User: The target is a bacterial HIT domain-containing protein.

Target sequence: MPKIKKDCLICNRISLIKKGENPYFVIELKSSYVVLGDNQFYKGYTLVLSKIHSSELHLLPKSSKQTLLKEVSVIGEAVYKTFHPKKLNYELLGNEAEHVHWHIFPRYKNDPNPTMPVWIVDKSIRNSEKSIPTKGKLKEYKKRLLLTIKNIYQNNIS

Starting minibinder: SEAKIAQMKAIIGQMSPEDRAVVRQAIKDNDPEAAYSKVEEYAPDMPMSDSADGVLDYMRYVKANQ

Model: All structures and effects on binding here are computed predictions, not measurements.

User: Does the first step, S37D/S49H, gain or lose affinity for the target?

Model: It loses predicted affinity. Binder S37, on helix 3, grazes target K143, while S49, on helix 4, hydrogen-bonds to target K150. The variant cannot be placed reliably, so its contacts offer no explanation. The starting design remains the template.

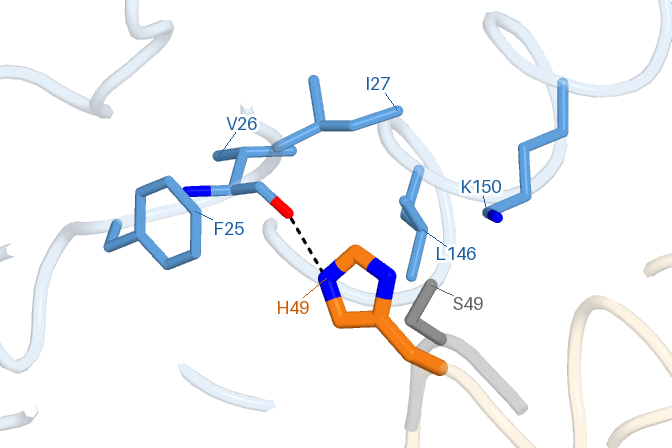
S49H near target V26, I27, L146 and K150, with the old side chain gray, the new one orange and target residues blue. Here and below, any dashes link polar atoms that lie close in one sampled model; the description keeps to bonds found in a majority of the models.

User: Is binding better after E33V/S37D, or not?

Model: Better, the model predicts, and this becomes the template. V33, on helix 3, gives up glutamate's salt bridge to target R144 but still rests against it, while D37 gains a salt bridge to target K143. An acid plausibly suits this basic surface, though the two contributions are not separated.

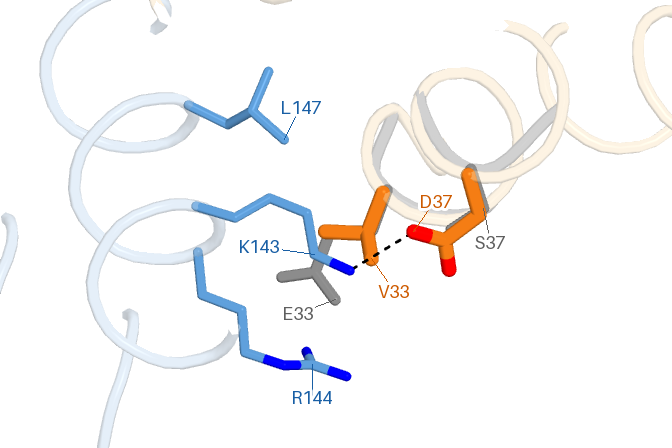
E33V/S37D beside target K143, R144 and L147.

User: Would Y36Q/D57L be worth keeping?

Model: No, predicted binding declines sharply. Binder Y36 lies against target K143 and L147, and D57, on helix 4, hydrogen-bonds to target Q154. The variant finds no dependable pose, perhaps because glutamine lacks the ring's broad surface and leucine cannot make that bond.

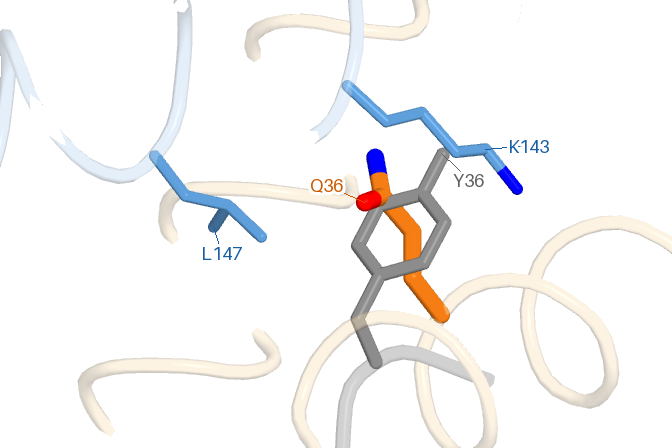
Y36Q beside target K143 and L147.

User: Does E2A/S49H represent an improvement?

Model: Yes, a predicted improvement, and both replacements join the template. Binder position 2, on helix 1, has no lasting target contact either way. H49 trades serine's hydrogen bond to target K150 for one to the backbone of target V26, and nestles against I27, L146 and K150. The larger ring may help by reaching the target's strand. Context evidently matters, since the first step also paired D37 with H49, but without V33 and A2.

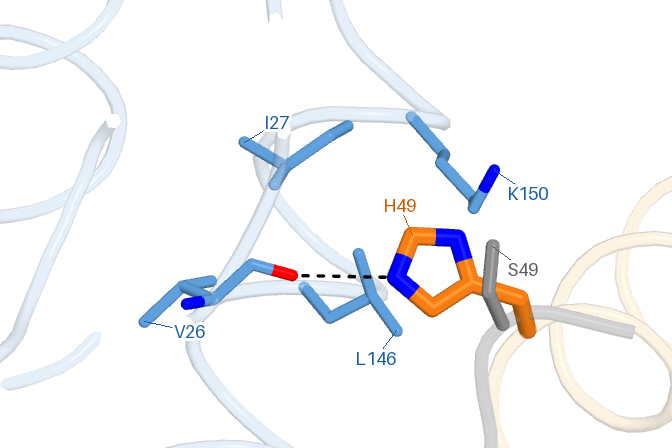
S49H among target V26, I27, L146 and K150.

User: Is the P32Q/E40D/L56D version a better binder than the template?

Model: No, it is predicted to be far poorer, with no reliable placement. On binder helix 3, P32 brushes target L147 and E40 forms a salt bridge with target K139. On helix 4, L56 sits against target L147, K150 and N151. Aspartate may fall short at 40 and put an unwelcome charge into the packing at 56.

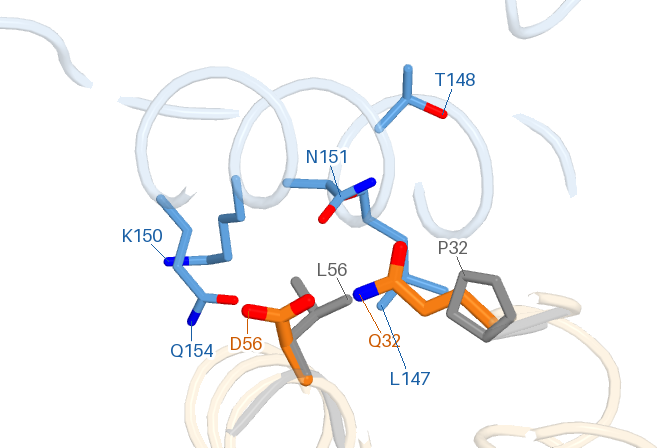
P32Q/L56D overlaid on the template's pose, near target L147, K150 and N151.

User: State whether D37Y/R60K is favorable or unfavorable for binding.

Model: Strongly unfavorable in the prediction, and the pose is uncertain. Tyrosine cannot keep D37's salt bridge to target K143, while lysine shortens the helix 4 side chain that leans on target Q154. Either could contribute.

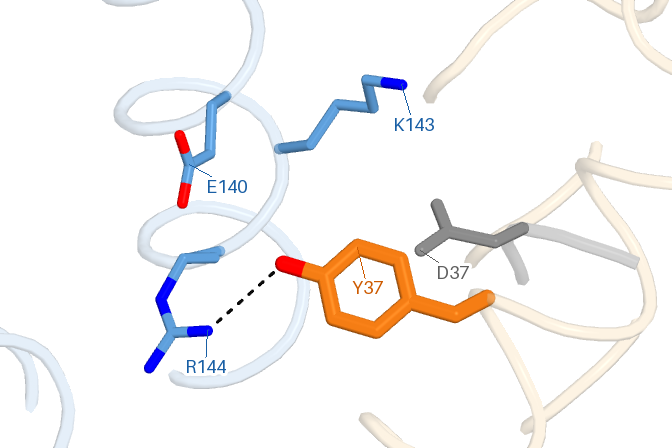
D37Y near target E140, K143 and R144.

User: Does M48F/L56F/D57V gain or lose affinity?

Model: It loses a great deal of predicted affinity. Binder M48, on helix 4, fits against target K142, K143 and L146. Rigid rings at 48 and 56 may crowd the target helix, and valine cannot hydrogen-bond to target Q154 as D57 does. There is no trustworthy pose to check this against.

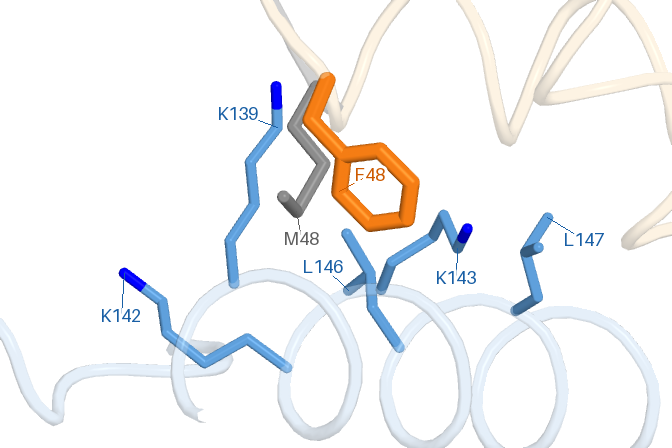
M48F overlaid on the template's pose, near target K142, K143 and L146.

User: Is binding better after A10E/I12V/S51I?

Model: Yes, modelled binding is better, and all three enter the template. Binder positions 10 and 12, on helix 1, and 51, on helix 4, make no persistent target contact before or after, so the contacts do not explain the gain.

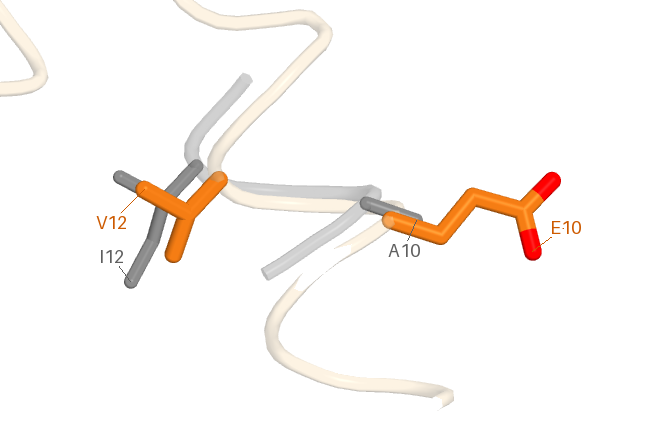
A10E/I12V, with no target residue close enough to draw.

User: If E40Y/L56I were adopted, would it be worth keeping?

Model: No, expected binding falls steeply. Y40 only skims target K139, where glutamate makes a salt bridge. I56 keeps leucine's partners and adds target Q154. Elsewhere, binder M48 gains contact with target K139, and binder H49 loses target K150. The missing charge pair is a plausible cause, but isoleucine's different branching may matter too.

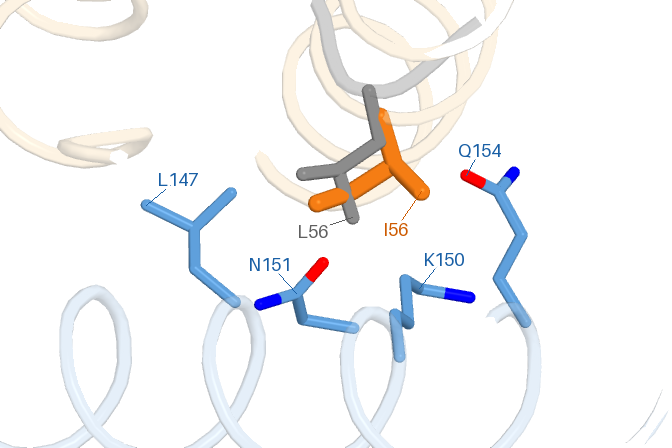
L56I beside target L147, K150, N151 and Q154.

User: Does D57A/R60K improve on the template?

Model: No, predicted binding is about the same, so the template stays. A57 loses aspartate's hydrogen bond to target Q154 and scarcely reaches it. K60 still rests on Q154, without arginine's bond to its backbone. Those bonds appear dispensable, which casts suspicion on D37Y in the earlier D37Y/R60K step.

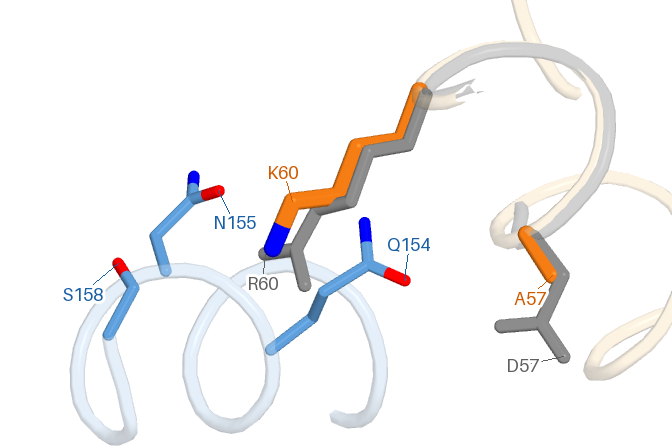
D57A/R60K near target Q154, N155 and S158.

User: Is P32R/Y36I/L56Y a better binder than the template?

Model: No, it is computed to be much poorer, with no settled pose. Binder P32, Y36 and L56 all meet target L147, P32 only lightly. Removing a ring at 36 while adding bulk at 32 and 56 may spoil the fit around that leucine.

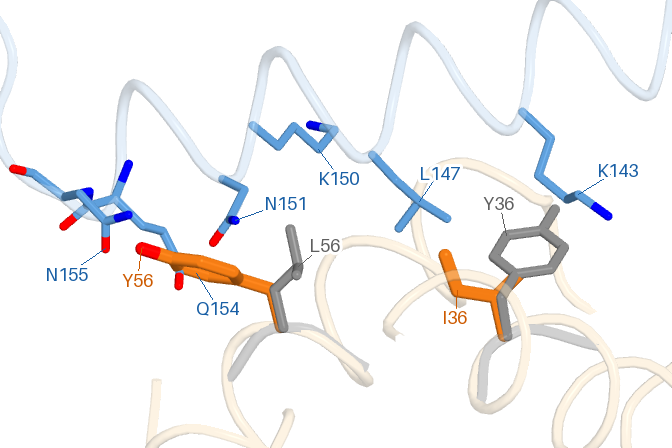
Y36I/L56Y overlaid on the template's pose, near target K143, L147, K150 and N151.

User: Is L56Q/R60L favorable or unfavorable?

Model: Unfavorable for predicted binding. Q56 leaves target L147, K150 and N151 to hydrogen-bond with Q154, and L60 touches Q154 without arginine's backbone bond. Binder H49 and D53 also lose packing against target K150, as does binder A52 against target L147. The new polar contact seems a poor exchange for a snug interface.

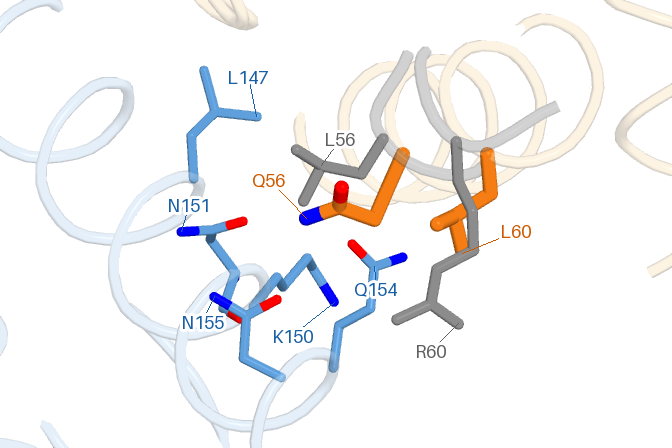
L56Q/R60L near target L147, K150, N151 and Q154.

User: Tell me whether D37E/E40D/D53N gains or loses affinity.

Model: It loses heavily in the prediction and cannot be placed with confidence. Binder D37, E40 and, on helix 4, D53 form salt bridges with target K143, K139 and K150 respectively. The replacements look conservative, but they alter reach at 37 and 40 and remove the charge at 53, any of which could upset the pairing.

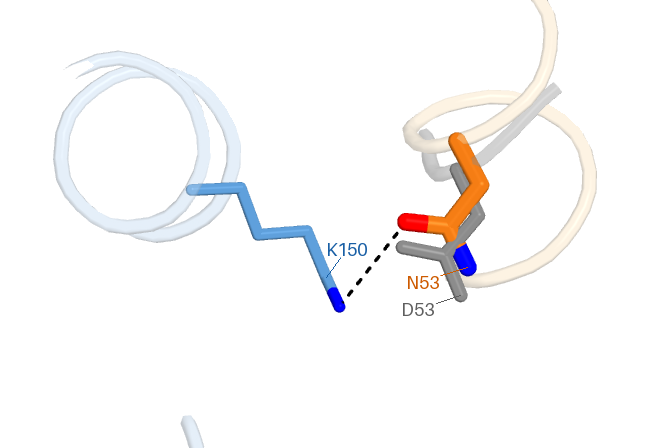
D53N beside target K150.

User: Is binding better after D37Y/H49Y/R60Y, or not?

Model: It is predicted to be far worse, and no clear pose emerges. The acid facing target K143 is gone, and tyrosines may be unable to reproduce the hydrogen bonds from binder H49 and R60 to the target backbone at V26 and Q154.

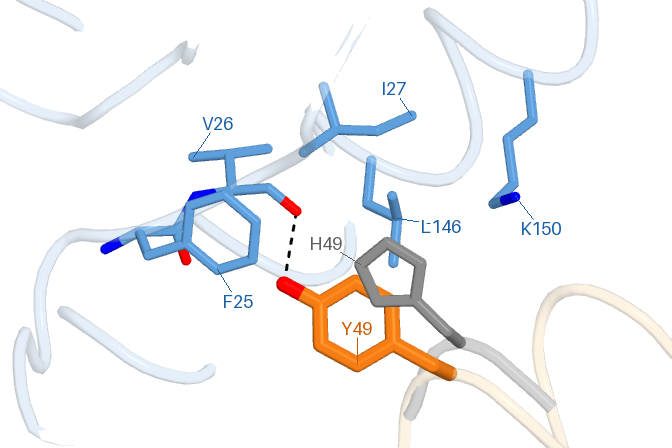
H49Y near target V26, I27, L146 and K150.

User: Would E40I/L56Y be worth adopting?

Model: No, modelled binding drops greatly, leaving the pose in doubt. Isoleucine cannot keep E40's salt bridge to target K139, and tyrosine may fit poorly where leucine meets target L147, K150 and N151.

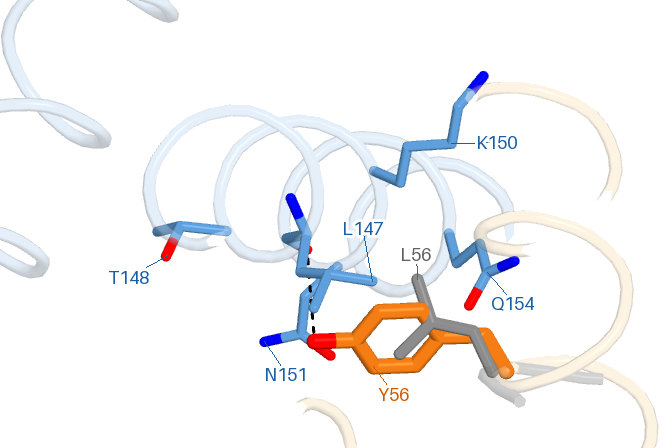
L56Y near target L147, K150, N151 and Q154.

User: Does H49F/D53P represent an improvement?

Model: No, a large predicted regression, without a credible pose. Phenylalanine keeps a ring but lacks histidine's nitrogens for bonding to target V26. Proline removes the salt bridge to target K150 and may distort binder helix 4.

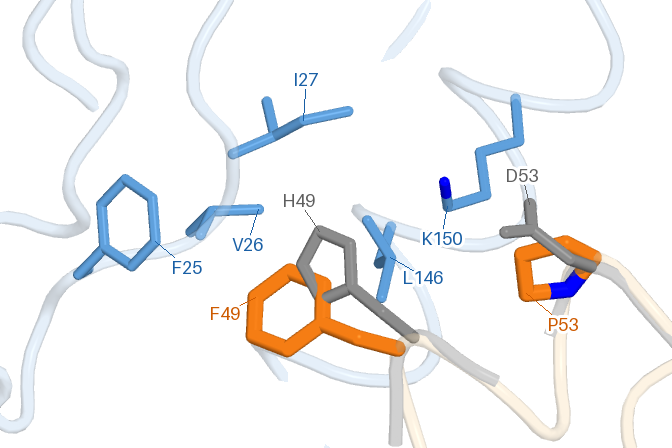
H49F/D53P overlaid on the template's pose, near target V26, I27, L146 and K150.

User: Does the P32G/A52Q version bind better than the template?

Model: No, it is expected to bind much more poorly, and its placement is unreliable. Binder A52, on helix 4, tucks against target L146, L147 and K150, where glutamine probably lacks room. Glycine in place of P32, which grazes target L147, may also loosen binder helix 3.

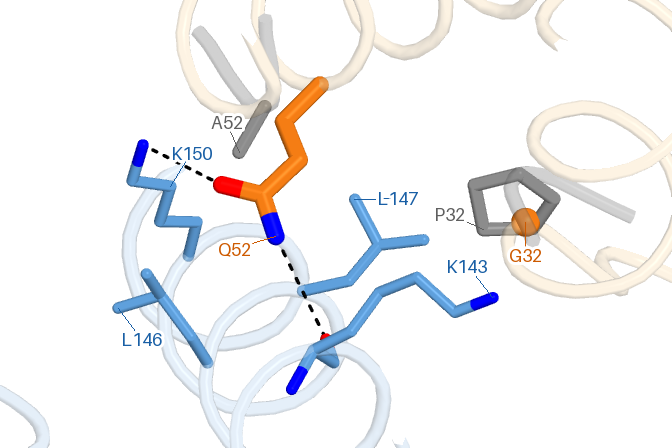
P32G/A52Q near target K143, L146, L147 and K150.

User: Which design is best overall?

Model: The one carrying E2A/A10E/I12V/E33V/S37D/S49H/S51I. It is predicted to bind far better than the start, with a confidently modelled interface.

Final sequence: SAAKIAQMKEIVGQMSPEDRAVVRQAIKDNDPVAAYDKVEEYAPDMPMHDIADGVLDYMRYVKANQ

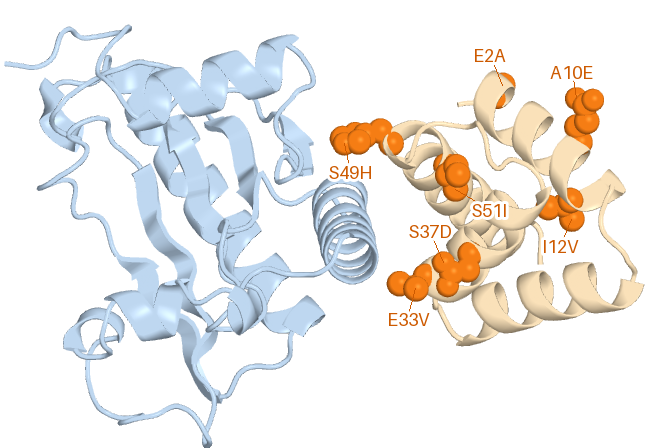
The final complex, with the target pale blue, the binder pale orange and side chains that differ from the start as orange spheres.

User: What does this target want from a binder?

Model: The predictions favor close packing around target L146 and L147, bordered by acids that meet the lysines of the same helix. On the binder, that means an aromatic Y36, a flexible M48, a small A52 and a leucine at 56, with V33 against target R144 and L147. Binder D37, E40 and D53 pair with target K143, K139 and K150. At binder position 49, histidine supplies both packing and a hydrogen bond to the backbone of target V26. Binder D57 and R60, beside target Q154, appear more forgiving, accepting alanine and lysine together.

Because the replacements come in groups, rules for single positions are inferences. Still, the predictions argue against removing or resizing those three acids, adding bulk at 48 or 52, losing the ring at 36, exchanging H49 for other aromatics or putting proline in helix 4. Every variant that replaces L56 also has weaker predicted binding, so leucine is the favored choice there.